# Nanobody variants against FAD assembly factor SdhE

The target is FAD assembly factor SdhE from Alphaproteobacteria.

Target sequence: MTQAETQPDAAETRLKRLRFRAWHRGIKEMDIILGSFADKELAGLGADDLDRFEALLEVPDTQLYNWVSGREPVEDAHDHDLFRRICAFEDLSSRI

Starting nanobody, numbered sequentially along the chain: EVQLVESGGGLVQPGGSLTLSCAASGFIFRYSVMAWYRQAPGKKRELVAGILGSGGTVYMDSVKGRFTISRDNAKNSVYLQMNSLRAEDTAVYYCMTRSMIDDLLKSVWGQGTLVTVSS

Backbone model:
Amino acid sequence: MTQAETQPDAAETRLKRLRFRAWHRGIKEMDIILGSFADKELAGLGADDLDRFEALLEVPDTQLYNWVSGREPVEDAHDHDLFRRICAFEDLSSRI
Amino acid sequence: EVQLVESGGGLVQPGGSLTLSCAASGFIFRYSVMAWYRQAPGKKRELVAGILGSGGTVYMDSVKGRFTISRDNAKNSVYLQMNSLRAEDTAVYYCMTRSMIDDLLKSVWGQGTLVTVSS
Repeated sequence: MTQAETQPDAAETRLKRLRFRAWHRGIKEMDIILGSFADKELAGLGADDLDRFEALLEVPDTQLYNWVSGREPVEDAHDHDLFRRICAFEDLSSRI
Repeated sequence: EVQLVESGGGLVQPGGSLTLSCAASGFIFRYSVMAWYRQAPGKKRELVAGILGSGGTVYMDSVKGRFTISRDNAKNSVYLQMNSLRAEDTAVYYCMTRSMIDDLLKSVWGQGTLVTVSS
């Protein structure tokens, strides 16, 4: 009952919060890119990548859009495999 | 019109090499993200490798050290050098980019090129 039934409520709560934040950025294109990535990939990320994702969510939307769209190069602090996956990510389960 | 045209697929023995090419037109290629995806029979299409306009690259784990993505901005082309090919690499390989279409940032795909790795 006790320890074997301890749920990862904190981890699940973190994932739900990050997913919500990713979908509610303010720029529609960023919502779709980050939200779709979060829906599909977030649960599979390790702790370091979750921290990186959370840090990306702190970047102002217009700056993040400029990086993802290629208008400006990403800052070194965010130029990591997770960011590059997000830029190349496409949600193939739904095509409009 | 944004267009991506893949080429270079074929039949190759395990351990062999192939170079895939993707010719792009209709957008500002120099700053674009370019990616290779693949889809094996009965499986979901998955990211293989990506390259940013800055040159930063990313690879799925199973291809690291064997595949190299590169770009040539003068030729508006992206390449996937595939070495040490395995049967599990058999798939249709697709080129993808994001481009502004009708004021929306959308994904654009090529037609795909088949790679078969067989003894």

All structures and effects on binding described here are computed predictions, not measurements.

## 1. Positions 33 and 58

Changing the binder's valine 33 to methionine and valine 58 to aspartate is computed to be strongly unfavorable, so the starting design remains the current lead. Val33 in CDR1 rests against target Cys87 and Ala88, and Val58 in CDR2 against target Arg84 and Arg85. The variant cannot be placed reliably on the target. Methionine may be too long, and aspartate may sacrifice nonpolar packing despite the nearby positive charges, but their effects cannot be separated.

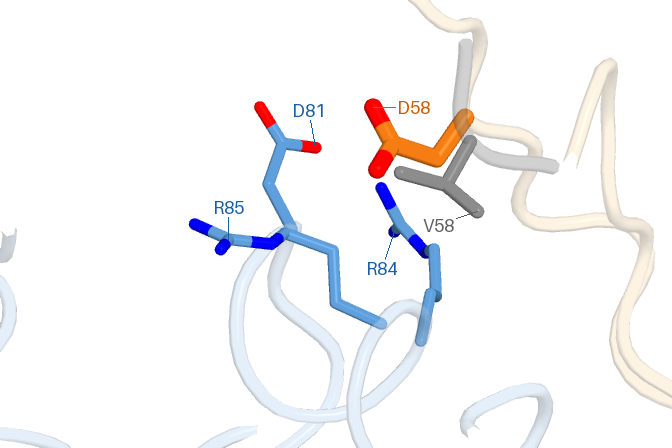
Valine 58 to aspartate, with the old side chain in gray, the new one in orange, and target Asp81, Arg84 and Arg85 in blue. In every panel, a dashed line is a polar contact in that particular model; only those that persist from model to model count as bonds in the text.

## 2. Positions 33 and 96

Valine 33 to arginine, together with methionine 96 to alanine, is expected to hurt badly. Both original side chains touch target Ala88, and no dependable binding geometry emerges without them. A long, charged arginine may suit this small nonpolar patch poorly, while alanine may leave a gap beside it.

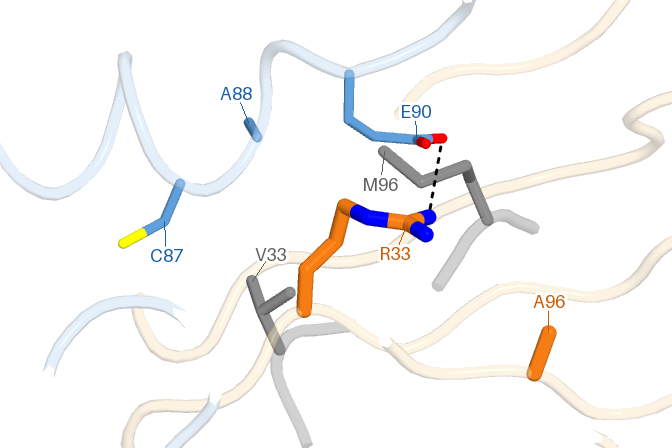
Valine 33 to arginine and methionine 96 to alanine, near target Cys87, Ala88 and Glu90.

## 3. Positions 57 and 105

The pairing of threonine 57 to leucine with leucine 105 to tyrosine is computed to be very unfavorable. In the current lead, Thr57 hydrogen-bonds through its backbone to target Arg84, and Leu105 in CDR3 lies against target Glu29 and Ser69. The variant's placement is uncertain. Tyrosine's ring could crowd its site, although either replacement could be responsible.

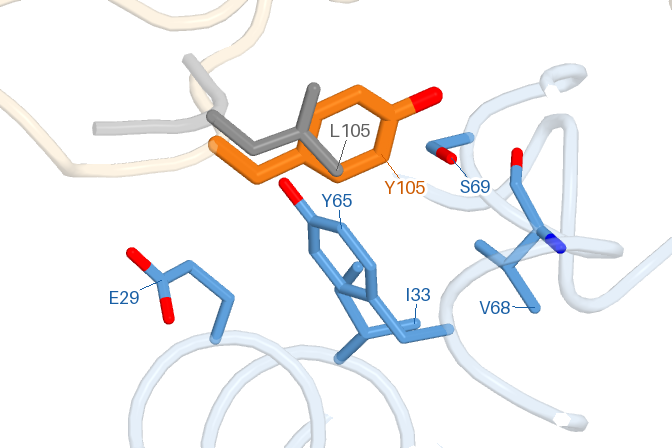
Leucine 105 to tyrosine, overlaid on the current lead's pose beside target Glu29, Tyr65 and Ser69.

## 4. Position 98

Arginine 98 to alanine is expected to hurt severely. This CDR3 arginine packs against target Ile33, hydrogen-bonds to the backbone of target Cys87 and Phe89, and forms a salt bridge with target Glu90. A methyl group has neither the reach nor the polar groups for that work, which probably explains why no convincing complex is predicted.

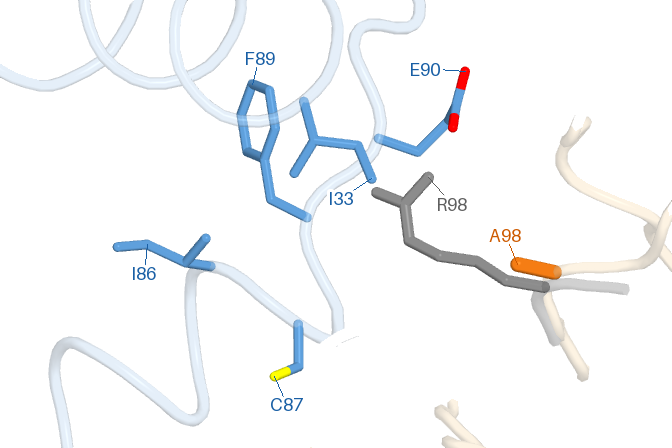
Arginine 98 to alanine, overlaid on the current lead's pose among target Ile33, Cys87, Phe89 and Glu90.

## 5. Position 98

Arginine 98 to phenylalanine is computed to be highly unfavorable. The ring could in principle cover target Ile33, but it cannot donate hydrogen bonds to the target backbone or pair with target Glu90. The variant has no reliable bound model, suggesting that nonpolar bulk cannot stand in for arginine's charged tip.

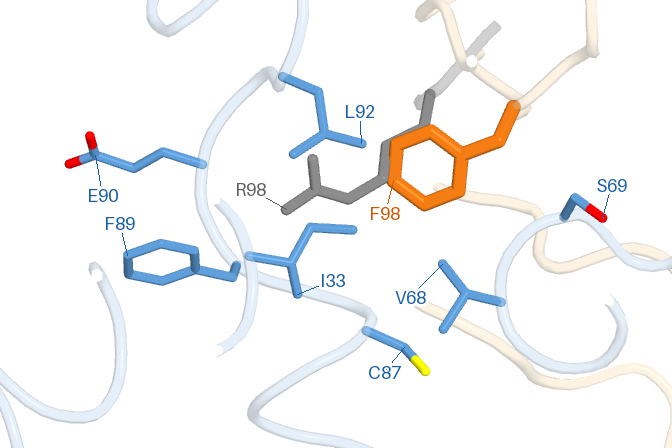
Arginine 98 to phenylalanine, with target Ile33, Cys87, Phe89 and Glu90.

## 6. Positions 31 and 50

Combining tyrosine 31 to lysine with glycine 50 to glutamate is expected to hurt greatly. The binder's Tyr31 lies on target Gly70, while its Gly50 only grazes target Ala88. The new contacts cannot be assigned with confidence. Glutamate may force a charge into a tight space, and lysine gives up a flat packing surface, but neither is tested alone.

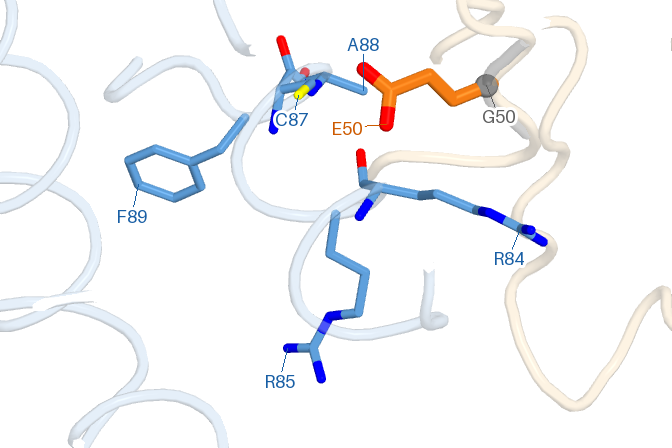
Glycine 50 to glutamate, superimposed on the current lead's pose near target Arg84, Cys87 and Ala88.

## 7. Positions 33 and 57

Valine 33 to proline with threonine 57 to alanine is computed to be favorable, and this variant becomes the current lead. Pro33 keeps valine's contact with target Cys87 and trades target Ala88 for Val68. Ala57 retains the backbone hydrogen bond to target Arg84.

Nearby, the binder's Ala35 now meets target Ala88, and its Tyr31 gains target Glu72 and Pro73. Proline's rigid ring may seat CDR1 more snugly, though the gain belongs to the two replacements together.

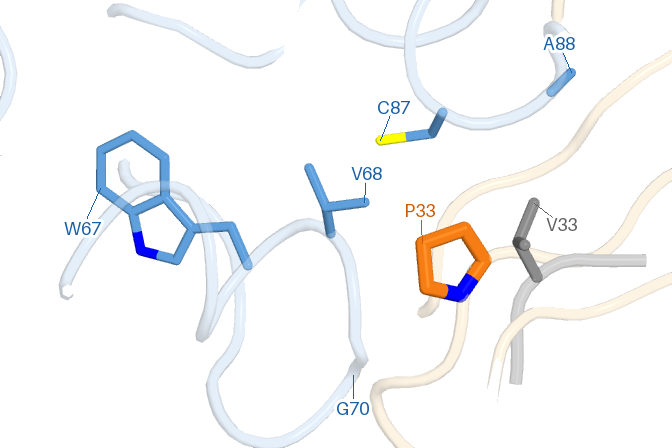
Valine 33 to proline, beside target Val68, Cys87 and Ala88.

## 8. Position 56

Glycine 56 to glutamine is expected to hurt substantially. Gly56 in CDR2 makes only glancing contact with target Asp79 and Arg84, yet the variant finds no trustworthy placement. The loop may need a backbone shape that glycine adopts easily, or there may be no room for a side chain.

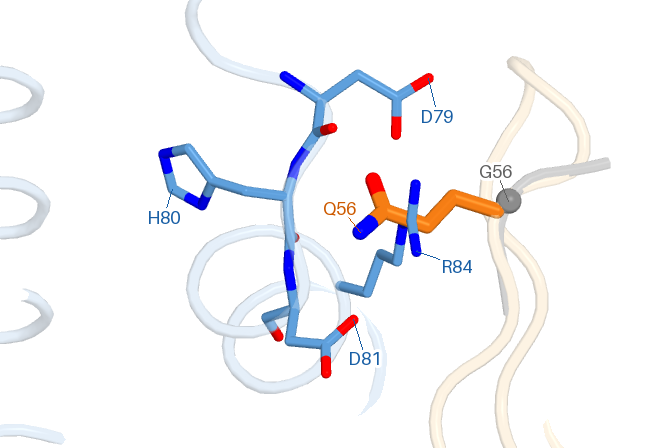
Glycine 56 to glutamine, overlaid on the current lead's pose near target Asp79 and Arg84.

## 9. Position 100

Methionine 100 to valine is expected to help, and it is carried into the current lead. Met100 in CDR3 packs against target Tyr65, whereas Val100 only brushes target Tyr65 and Ser69. These lighter contacts do not explain the gain. One possibility is that a short, branched side chain costs less to hold still than flexible methionine.

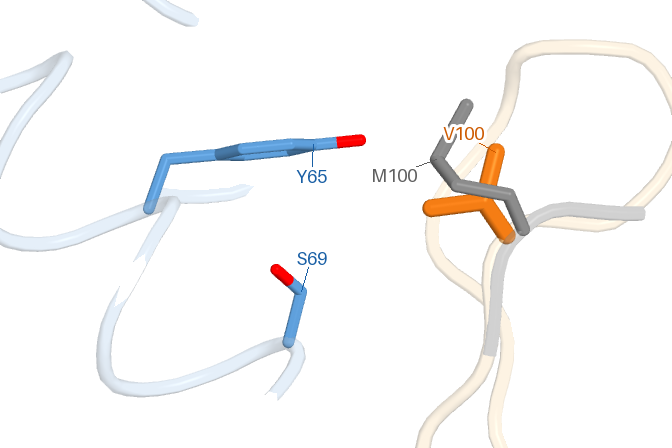
Methionine 100 to valine, next to target Tyr65 and Ser69.

## 10. Position 105

Leucine 105 to valine is computed to be strongly unfavorable. In the current lead, Leu105 spans target Glu29, Tyr65 and Ser69. Valine keeps the first two contacts but loses the third. Since both side chains are nonpolar, leucine's extra reach and its shape appear to matter.

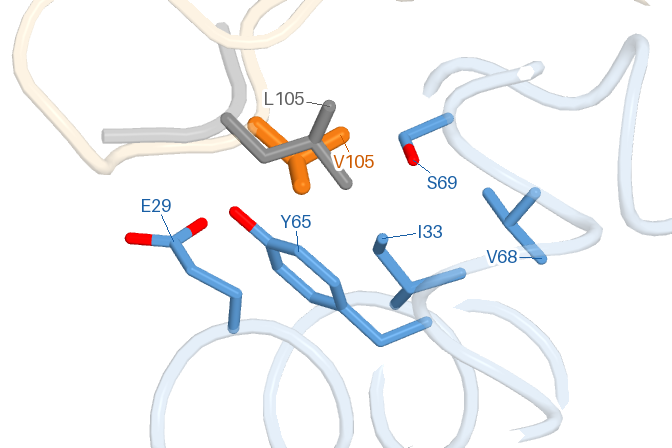
Leucine 105 to valine, among target Glu29, Tyr65 and Ser69.

## 11. Position 57

Changing alanine 57 to lysine is expected to hurt. The backbone hydrogen bond to target Arg84 is present with either residue, so no lost contact accounts for the result. Bringing a positive side chain close to that arginine may introduce repulsion.

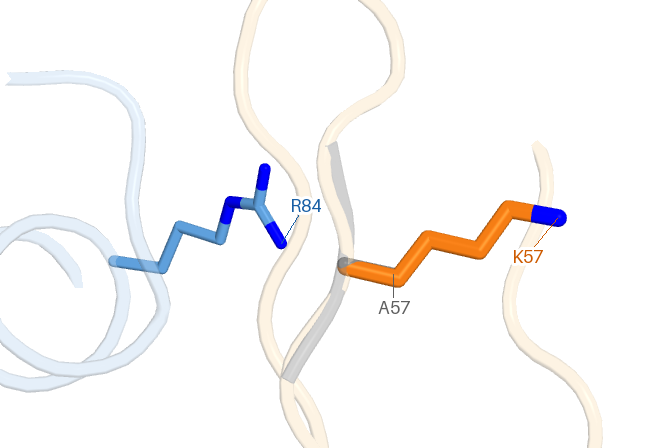
Alanine 57 to lysine, beside target Arg84.

## 12. Position 32

Serine 32 to threonine is computed to be about neutral, and the current lead keeps serine. Either residue just skims target Ser69 and Gly70. Elsewhere, the binder's Met96 gains packing against target Glu90 and its Leu105 gains a backbone hydrogen bond to target Glu29, without a clear predicted benefit.

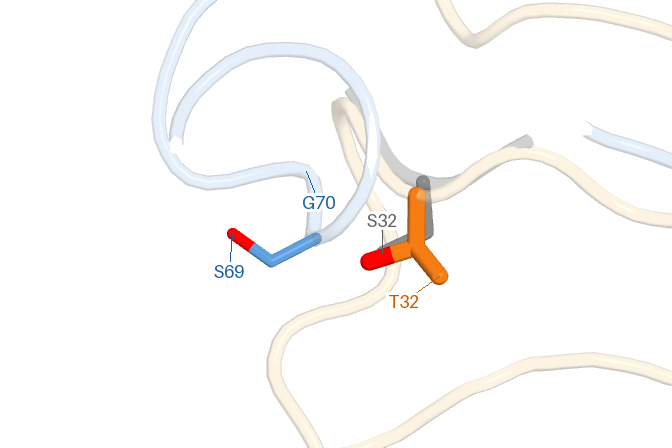
Serine 32 to threonine, near target Ser69 and Gly70.

## 13. Position 54

Serine 54 to asparagine is expected to hurt considerably. Both residues hydrogen-bond from CDR2 to target Asp79, so the contacts leave the loss unexplained. The larger amide may make that bond only at some cost to the loop's fit.

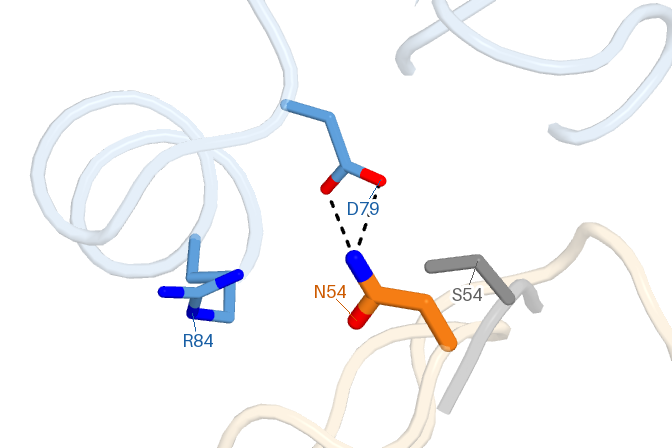
Serine 54 to asparagine, with target Asp79 and Arg84.

## 14. Position 105

For leucine 105 to asparagine, the computed effect is very unfavorable. Leucine's packing against target Glu29, Tyr65 and Ser69 gives way to a complex too uncertain to interpret. Asparagine is similar in size but polar, which suggests that this site needs a nonpolar surface as well as sufficient length.

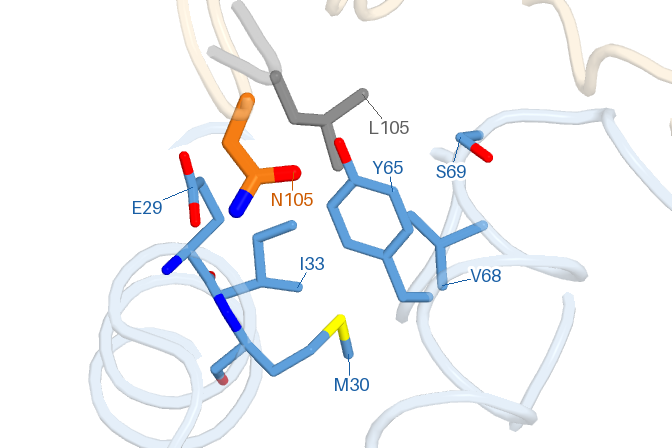
Leucine 105 to asparagine, superimposed on the current lead's pose among target Glu29, Tyr65 and Ser69.

## 15. Positions 33 and 54

Proline 33 to valine plus serine 54 to asparagine is computed to be unfavorable. Val33 touches target Cys87 and Ala88 but not Val68, while Asn54 still bonds to target Asp79. The binder's Tyr31 loses target Glu72 and its Ala35 loses target Ala88, consistent with proline supporting those contacts. However, the pair fares less badly than Asn54 alone, so the effects do not seem to add simply.

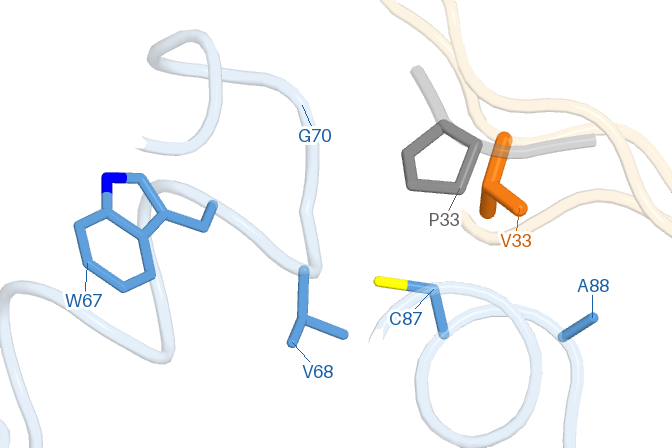
Proline 33 to valine, beside target Val68, Cys87 and Ala88.

## 16. Position 98

Arginine 98 to tyrosine is expected to hurt severely. Tyrosine offers a hydroxyl, but it has no positive charge for target Glu90 and is unlikely to reproduce the bonds to both target Cys87 and Phe89. No well-defined bound arrangement is predicted.

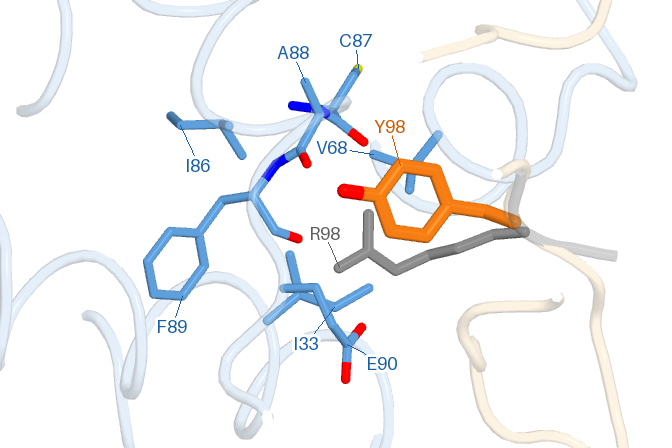
Arginine 98 to tyrosine, overlaid on the current lead's pose near target Ile33, Cys87, Phe89 and Glu90.

## 17. Position 107

Serine 107 to isoleucine is computed to be favorable and joins the current lead. Ser107 in CDR3 hydrogen-bonds to target Glu90, whereas Ile107 packs against target Glu90 and Ser94.

The surrounding charges change partners. The binder's Arg98 shifts its salt bridge from target Glu90 to Asp91, and framework Arg45 pairs with target Glu90. The binder's Arg45 and Trp109 both lose contact with target Leu92. The new packing and additional salt bridge plausibly outweigh what is given up.

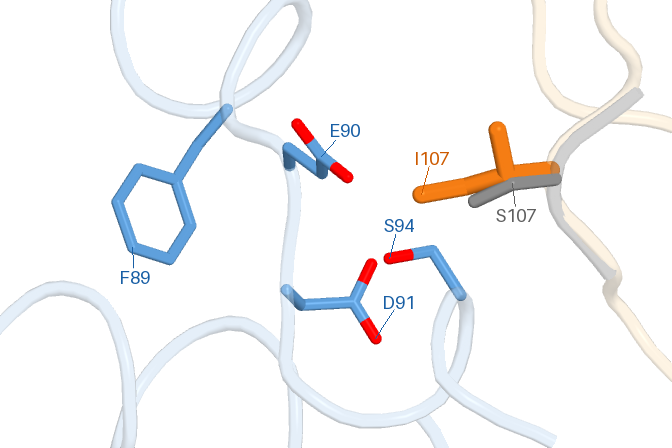
Serine 107 to isoleucine, with target Glu90, Asp91 and Ser94.

## 18. Position 98

Arginine 98 to isoleucine is expected to hurt greatly. Isoleucine might pack against target Ile33, but it cannot supply the hydrogen bonds to the target backbone or the salt bridge now made with target Asp91. As with the other replacements here, the binder cannot be positioned with confidence.

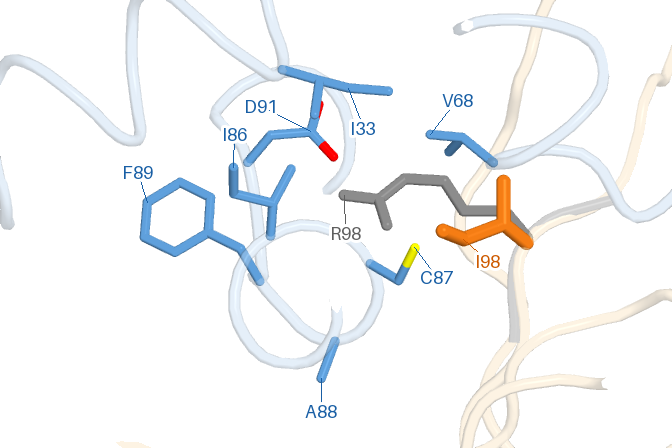
Arginine 98 to isoleucine, superimposed on the current lead's pose near target Ile33, Cys87, Phe89 and Asp91.

## 19. Position 31

Tyrosine 31 to methionine is computed to be unfavorable. Tyr31 covers target Gly70, Glu72 and Pro73, while methionine reaches only the first. The binder's Met96 gains target Ala88, but its Pro33 loses target Val68, and target Glu90 loses both packing from binder Tyr37 and the salt bridge with binder Arg45. A broad ring on this target loop may help steady the wider interface.

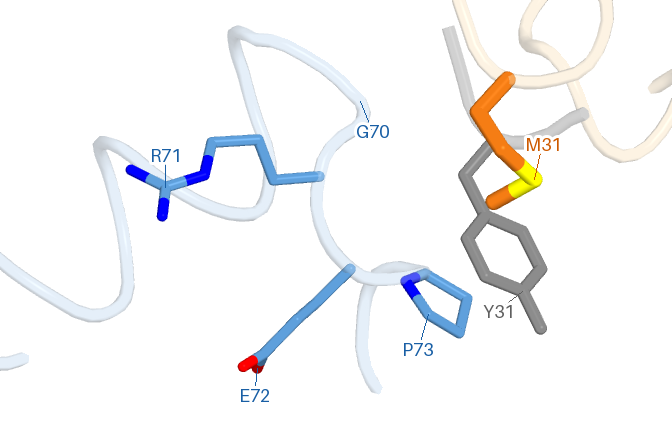
Tyrosine 31 to methionine, against target Gly70, Arg71, Glu72 and Pro73.

## The resulting design

Variant 17 is the best overall and is predicted to be far more favorable than the start. It carries valine 33 to proline, threonine 57 to alanine, methionine 100 to valine and serine 107 to isoleucine, and its interface is modelled with confidence.

Final sequence: EVQLVESGGGLVQPGGSLTLSCAASGFIFRYSPMAWYRQAPGKKRELVAGILGSGGAVYMDSVKGRFTISRDNAKNSVYLQMNSLRAEDTAVYYCMTRSVIDDLLKIVWGQGTLVTVSS

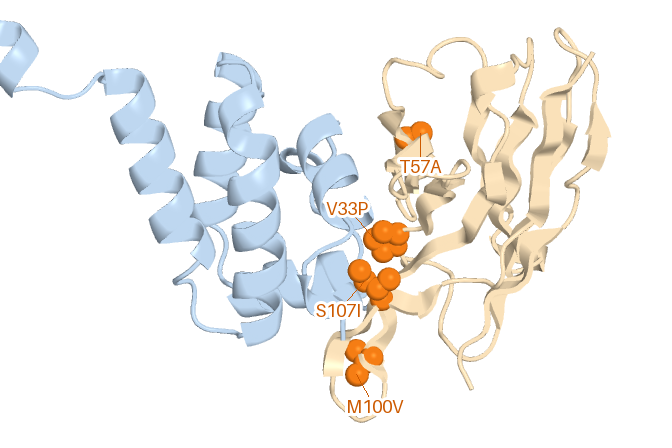
The whole final complex, with the target in pale blue, the binder in pale orange and the side chains that differ from the start as orange spheres.

## What SdhE wants from a binder

The predictions favor arginine at binder position 98, where one side chain combines packing on target Ile33, hydrogen bonds to the target backbone and a salt bridge. Around the target's acidic Glu90 and Asp91, they favor nonpolar Ile107 on the binder, accompanied by framework Tyr37, Arg45 and Trp109. Binder position 105 appears to need leucine's length and nonpolar character, while valine is preferred to methionine at 100.

In CDR1, the preferred arrangement puts aromatic Tyr31 on the target loop from Gly70 to Pro73, with compact Pro33 and Ala35 against target Cys87 and Ala88. In CDR2, the models favor small residues: Ser54 bonding to target Asp79, Gly56, and Ala57 bonding through its backbone to target Arg84. Beside them, the binder's Leu52 and Val58 pack along the helix bearing that arginine.

The predictions argue against removing the binder's Arg98, making position 105 shorter or polar, giving up the ring at 31, enlarging 54 or 56, and placing lysine at 57. Long side chains at 33 and acidic ones at 50 or 58 are also suspect, though they appear only in paired replacements.